# Fitting a minibinder to a bacterial RNase H domain

How does a small protein cover a surface where oily side chains lie beside charged ones? Burying hydrocarbon is generally favorable, whereas taking water away from a charge is costly unless a polar partner replaces it. A mostly helical site on a bacterial RNase H type-1 domain-containing protein poses this problem for a 65-residue minibinder.

Target: MNELELYVDGASKGNPGPAGVGVVICRGKETVKNISSYIGKNTNNAAEYTALIYALEEALALKADKLKIYTDSELVYRQIRQEYKVKNPVIAGLYARARRLMQAFRDVSVVYIPRGENRGADKLANLAVKNALGPAGLVR

Starting binder: MTFFGKYGNSESDMTPDELSFLMRTTLGMIRKMREAGGATEEDERDYAQLKEDHRAHLAARAAAQ

Predicted complex (target, then binder):
Amino acid sequence: MNELELYVDGASKGNPGPAGVGVVICRGKETVKNISSYIGKNTNNAAEYTALIYALEEALALKADKLKIYTDSELVYRQIRQEYKVKNPVIAGLYARARRLMQAFRDVSVVYIPRGENRGADKLANLAVKNALGPAGLVR
Amino acid sequence: MTFFGKYGNSESDMTPDELSFLMRTTLGMIRKMREAGGATEEDERDYAQLKEDHRAHLAARAAAQ
């Protein structure tokens, strides 16, 4: 199948703070891949963009032709649609990476959704942060 | 011109940690494109330049400590 739906979310504890990315990739009604990855200290917006980048990288590995990307970040949505300028230098770099990756696909659309409709990716992003911050030595 | 200057970034506008993160993320992206067979000749030149820039950045950070 050549069409994928990508749900992306970034999370951080603080802004900046320990950050994670969550991605759920679906083909129709079937989930075909989950990503939960700790990415170190970052702002919320950097985590959101990094989640998008990770989703695009995986879609490339899965040989997708057409993508529908769901985000609950208005900033990512508006910047990818070229409705907002990208002024922050870190975000500009991540934006350029996302745009380069998007060129590899025949058709890409981005959809802004409420946070309550992105719970799978949100859970994965927060899990990555939780796992990175949970030292095993505290049980004593 | 550095790798990021070509994309409208200024290295002087980023902290060392921010620049390290962006360099690592970009290197990772290009590696994934290479693995998938999607890297162009430009991507390969960008990768080579970014690896050198990253090495120089790490050396500069070490010398500053």
């Amino acid at each position: 199948m050549n069409e994928l739906e990508l749900y992306v979310d970034g999370a951080s504890k603080g802004n900046p703070g320990p950050a994670g990315v969550g991605v759920v990739i679906c083909r129709g009604k079937e989930t075909v891949k989950n990503i939960s990855s700790y990415i170190g200290k970052n702002t919320n917006n950097a985590a959101e963009y990094t989640a998008l980048i990770y989703a695009l990288e995986e879609a490339l590995a899965l040989k997708a032709d057409k993508l529908k990307i769901y985000t609950d970040s208005e900033l990512v949505y508006r910047q990818i649609r070229q409705e907002y300028k990208v002024k922050n230098p870190v975000i500009a770099g991540l934006y350029a990476r996302a745009r380069r990756l998007m060129q590899a696909f025949r058709d890409v659309s981005v959809v802004y959704i409420p946070r309550g409709e992105n719970r799978g990716a949100d859970k994965l992003a927060n899990l990555a942060v939780k796992n990175a911050l949970g030292p095993a030595g505290l049980v004593r | 011109m550095t790798f990021f200057g070509k994309y409208g970034n200024s290295e002087s506008d980023m902290t060392p940690d921010e620049l390290s993160f962006l360099m690592r993320t970009t290197l990772g992206m290009i590696r994934k494109m290479r693995e998938a067979g999607g890297a162009t000749e430009e991507d390969e030149r960008d990768y080579a330049q970014l690896k050198e820039d990253h090495r120089a950045h790490l050396a500069a950070r070490a010398a500053a400590q």

All structures and binding outcomes here are computed, not measured. Each mutant is made from, and compared with, the best design so far.

## Helix 2 and the flanking loops

What happens when the binder takes both F to S at position 21, in helix 2, and T to Y at position 40, in a loop?

Prediction: The mutant is far inferior by the score. Originally, F21 rests against target N42 and L94, while T40 grazes target R100. The mutant cannot be placed reliably, and neither mutation can be blamed alone. The starting design stays.

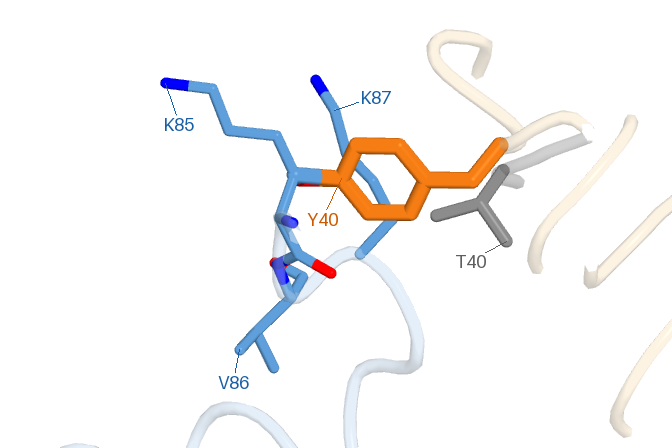
T to Y at position 40 near target K85, V86 and K87, with the old binder overlaid on the new pose (old side chain gray, new orange, target blue). Throughout, dashed lines are the polar contacts of just the one model drawn; only those that persist from model to model count as bonds in the text.

What about N to I at loop position 9?

Prediction: This mutation is predicted to improve binding greatly, and it is kept. Asparagine hydrogen-bonds to the backbone of target P89; isoleucine instead lies against target P89 and A92. Covering these nonpolar residues is probably worth more than a hydrogen bond that water can also supply.

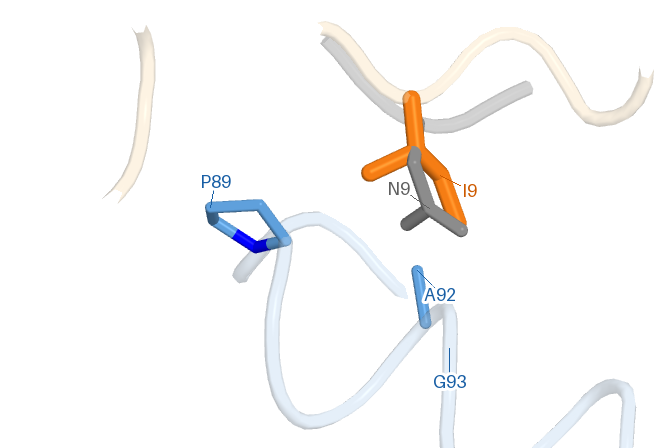
N to I at position 9, beside target P89, A92 and G93.

How does F to R at position 21 fare?

Prediction: By the model, the mutant is far less likely to bind. Phenylalanine contacts target I39, N42, T50 and L94, whereas the arginine mutant has no dependable placement. A charge plausibly suits this partly oily patch poorly.

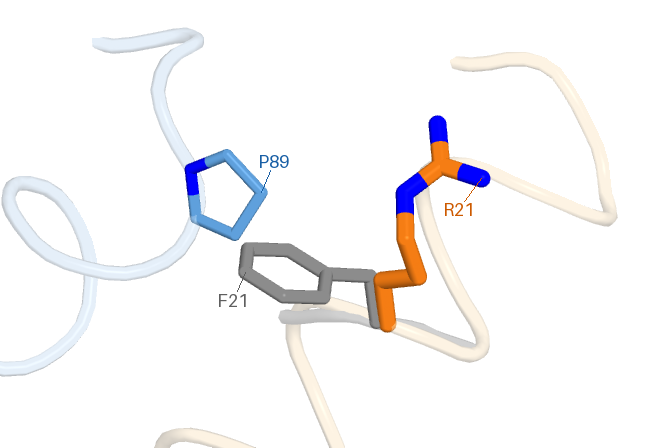
F to R at position 21 near target P89, with the old binder overlaid on the new pose.

What follows from Y to M at position 7, in helix 1, together with D to E at loop position 13?

Prediction: The pair is superior by the score, and both carry forward. Tyrosine's hydrogen bond to target R97 gives way to a glancing contact between methionine and target A96, while position 13 loosens against target P89. These contacts do not explain the gain or show which mutation supplies it.

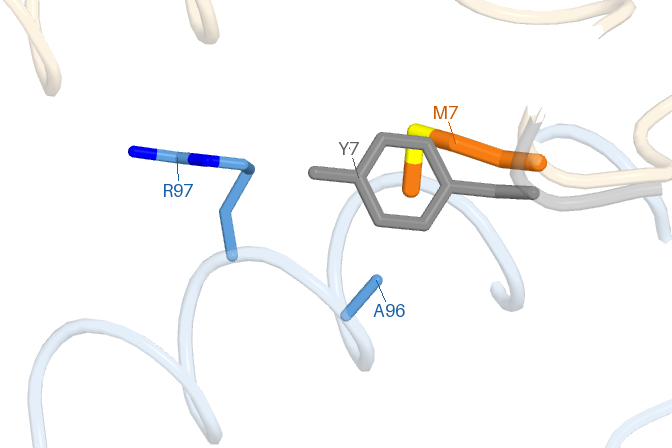
Y to M at position 7, beside target A96 and R97.

And E to I at position 13?

Prediction: Binding is predicted to be severely impaired. Glutamate only brushes target P89, yet with isoleucine the complex becomes uncertain. Perhaps a side chain that branches close to the backbone distorts this loop.

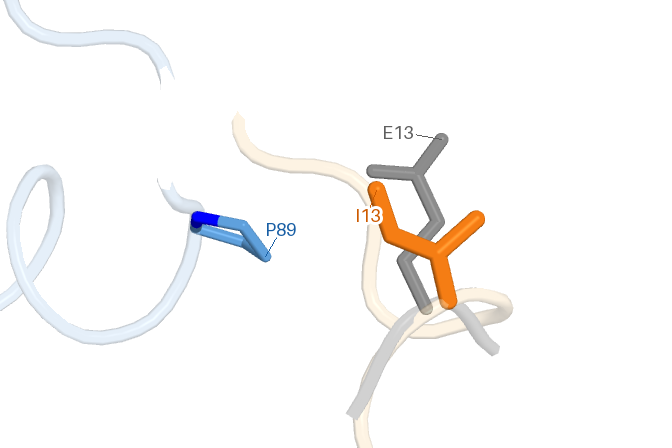
E to I at position 13, near target P89.

What does E to V at position 18, in helix 2, do?

Prediction: It leaves the design far inferior by the score. Glutamate leans on target V90, and the valine mutant finds no reliable arrangement. Valine is shorter, uncharged and less suited to helices, any of which might matter.

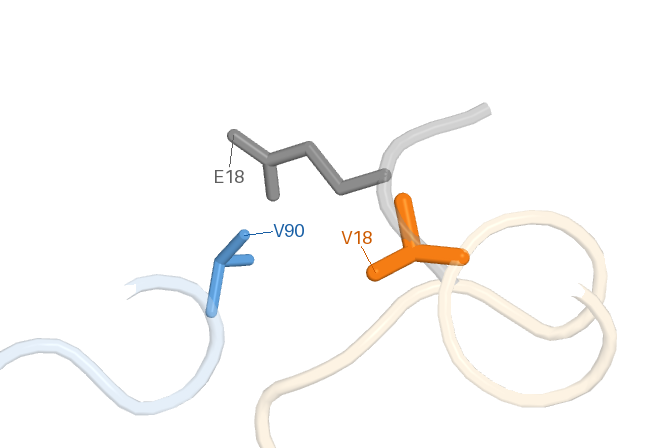
E to V at position 18, beside target V90.

Suppose helix 2 takes L to H at position 22 and I to H at position 30?

Prediction: The model makes this mutant much less likely to bind. L22 covers target G93 and L94; H22 meets target V90 and L94 and hydrogen-bonds to R97. Position 30 loses its faint touch on target R97. Binder T25 gains a hydrogen bond to that arginine, but both it and binder F21 lose target L94. The polar gains apparently cannot repay the lost packing, though the two mutations' effects are not separated.

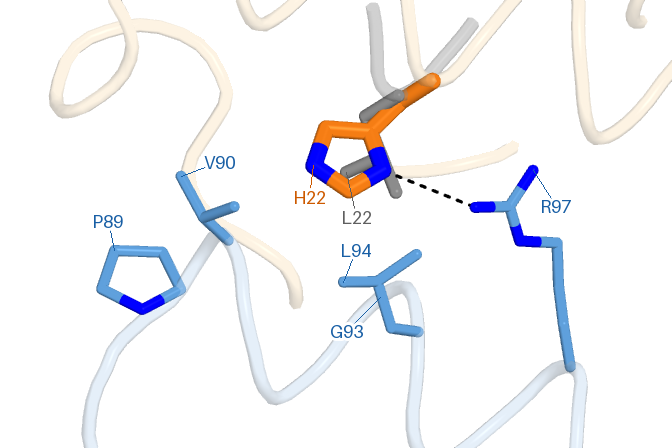
L to H at position 22, among target P89, V90, G93, L94 and R97.

## Across the site, from target L60 to I39

What comes of G to V at loop position 38?

Prediction: The mutant is superior by the score and becomes the best design so far. Glycine skims target R100, while valine reaches target L60 and A104, probably burying more nonpolar surface. Contact with target I53 also passes from binder M29 to T25.

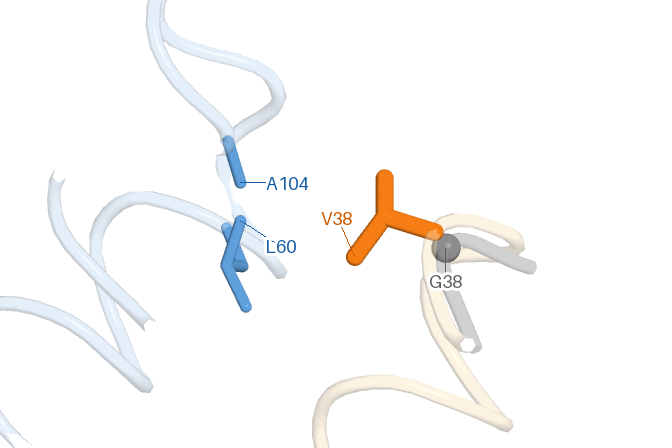
G to V at position 38, beside target L60 and A104.

How does the design respond to F to A at position 21?

Prediction: Alanine is predicted to impair binding. Its methyl group keeps none of the ring's contacts with target I39, N42, T50 and L94, and binder T25 loses target I53. Being nonpolar seems insufficient here without reach.

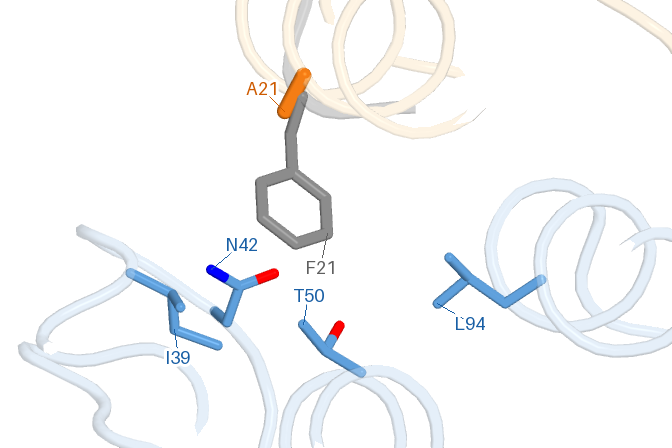
F to A at position 21, with target I39, N42, T50 and L94.

## Around target E57, R97 and P89

Does K to R at position 32, in helix 2, matter?

Prediction: The two designs are about level by the score, so lysine stays. Both side chains lie against target E57, and arginine adds a salt bridge. The cost of dehydrating the charges, or the accompanying loss of contact between binder T25 and target I53, may offset it.

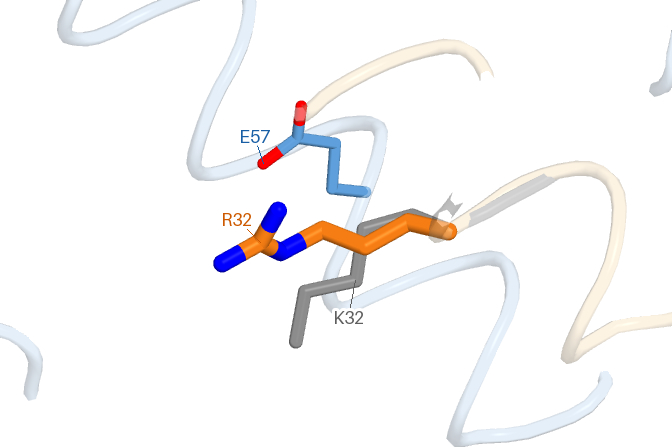
K to R at position 32, beside target E57.

What about E to D at position 13, restoring the starting residue?

Prediction: Predicted binding is essentially unchanged, and glutamate remains. Either acid only grazes target P89. This suggests that methionine at position 7 supplies the gain in the earlier paired mutation.

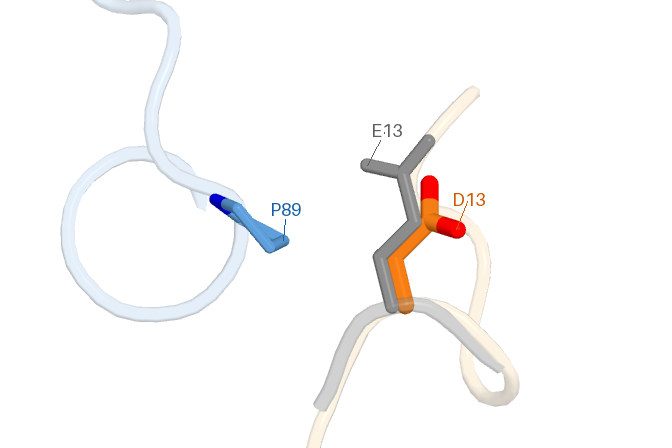
E to D at position 13, near target P89.

Where does M to S at position 29, in helix 2, lead?

Prediction: This mutant is more likely to bind, by the model, and serine is kept. Methionine lies against target R97 and L101. Serine retains the first, gives up the second and gains a hydrogen bond, involving backbone, with target E57. A small polar residue may fit better between these charged neighbors.

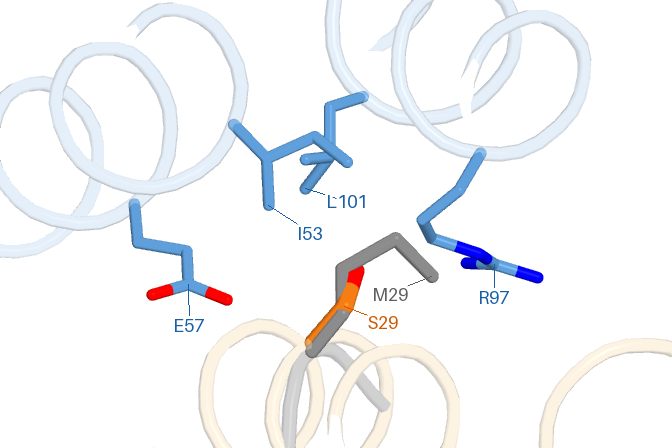
M to S at position 29, among target I53, E57, R97 and L101.

What if L to W at position 22 accompanies T to Q at position 26, a helical turn away?

Prediction: Together they are predicted to impair binding greatly. Tryptophan keeps target G93 but trades L94 for V90. Where threonine only brushes target R97, glutamine hydrogen-bonds to it and to the backbone of target G93. Binder I9 also loses target A92. Extra bulk may shift the helix, although neither mutation is tested alone.

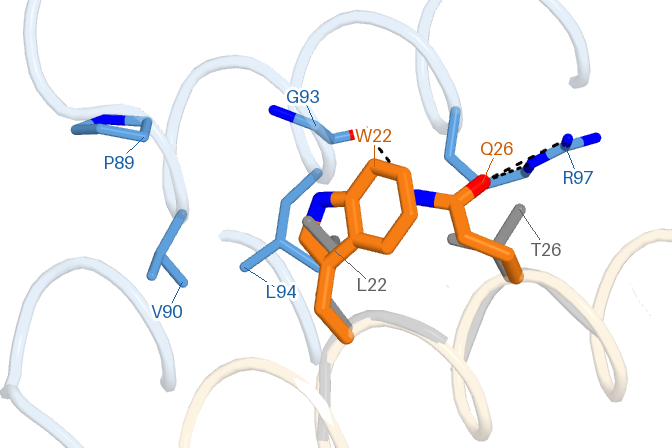
L to W at position 22 and T to Q at position 26, with target P89, V90, G93, L94 and R97.

How about M to E at loop position 14?

Prediction: By the score, the mutant is far inferior. Methionine spans target P89 and V90, while glutamate keeps only the proline. The likely cost is lost nonpolar cover, along with a charge placed beside hydrocarbon.

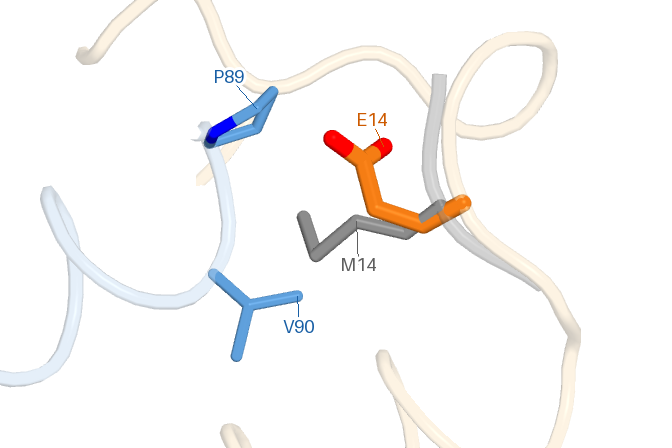
M to E at position 14, beside target P89 and V90.

## The target's strand and the interface rim

What is the effect of F to L at position 21?

Prediction: The mutant is about as likely to bind, by the model, and phenylalanine stays. Leucine holds target I39 and N42 but loses T50 and L94. New hydrogen bonds may compensate, linking binder D17 with target N42 and binder R24 with the backbone of target I39.

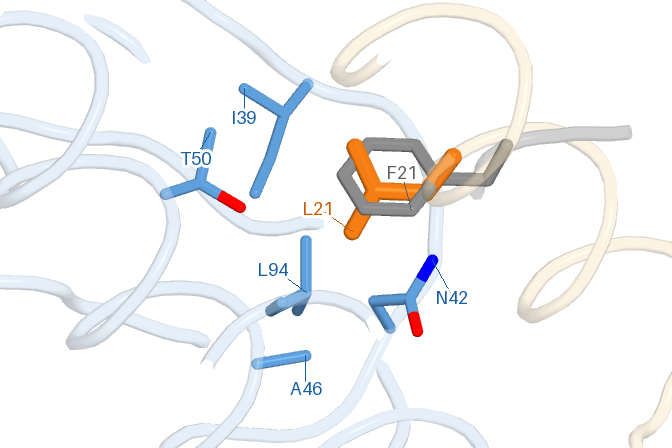
F to L at position 21, with target I39, N42, A46, T50 and L94.

And G to Y at position 28, in helix 2?

Prediction: The result is comparable by the score, and the mutation is not kept. Tyrosine presses against target E57, which glycine scarcely reaches, but binder S29 loses its hydrogen bond to that glutamate. The changes may cancel.

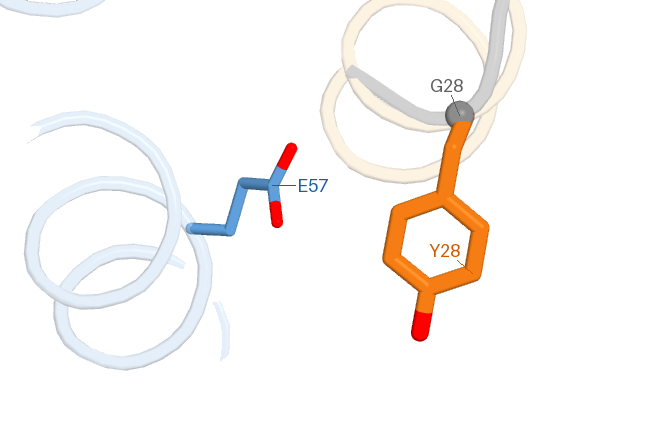
G to Y at position 28, beside target E57.

What does K to R at position 6, in helix 1, bring?

Prediction: It is predicted to leave binding much the same, so lysine remains. Both residues are positively charged, and neither makes lasting contact with the target.

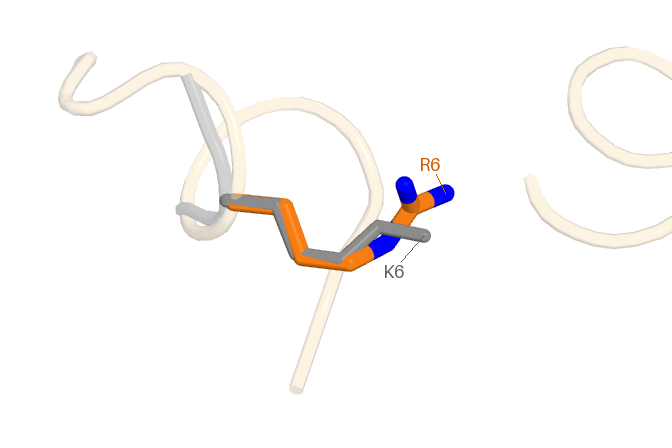
K to R at position 6, with no target residue close enough to draw.

How does E to A at position 13 compare?

Prediction: The model finds the two about equally likely to bind, and glutamate is retained. Each touches target P89 only lightly. Since the charge appears dispensable, isoleucine's earlier result more plausibly reflects its shape or oily bulk.

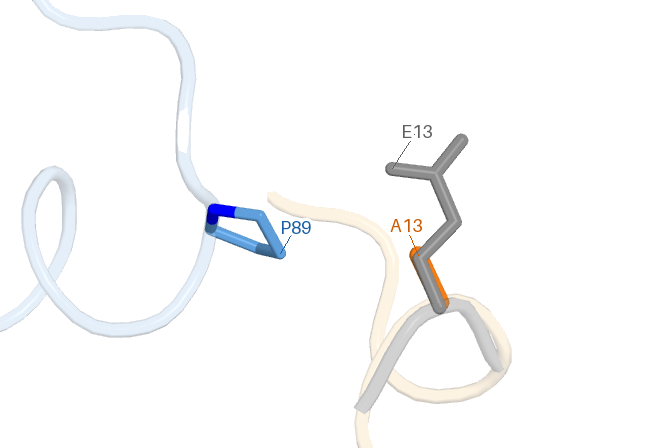
E to A at position 13, near target P89.

## The whole interface

The best design overall carries M7, I9, E13, S29 and V38, and is far superior to the start by the score, with a confidently predicted interface.

Final binder: MTFFGKMGISESEMTPDELSFLMRTTLGSIRKMREAGVATEEDERDYAQLKEDHRAHLAARAAAQ

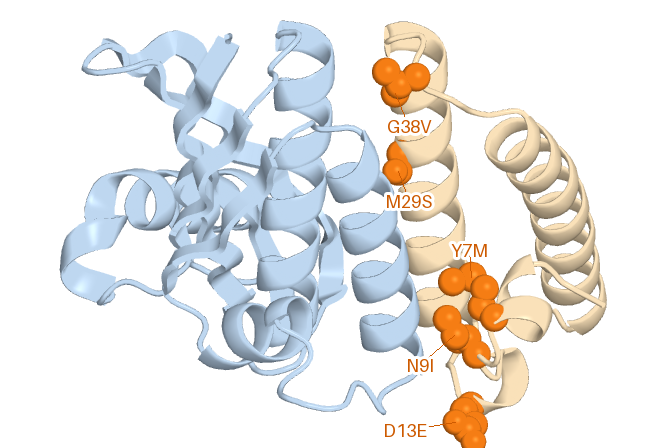
The final complex, with the target pale blue, the binder pale orange and side chains that differ from the start as orange spheres.

What does this target want? The predictions favor nonpolar cover from target P89 to L94, supplied by binder I9, M14 and L22, along with a sizable hydrophobic residue, phenylalanine or leucine, at position 21. Binder T25 bridges target I53 and L94, and E18 is preferred to valine beside target V90.

Farther along, they favor valine at position 38 against target L60 and a small polar serine at position 29 near target E57 and R97. Binder M33 meets target R100 and L101, and binder D43 forms a salt bridge with that arginine, though neither position is varied here.

The predictions argue against arginine or a small residue at position 21, glutamate at 14 and isoleucine at 13. Replacing binder L22 also looks risky, on the evidence of paired mutations. Above all, they disfavor giving up contact with target V90 or loosening the cover of L94 without compensation, and an added hydrogen bond or salt bridge does not guarantee a gain.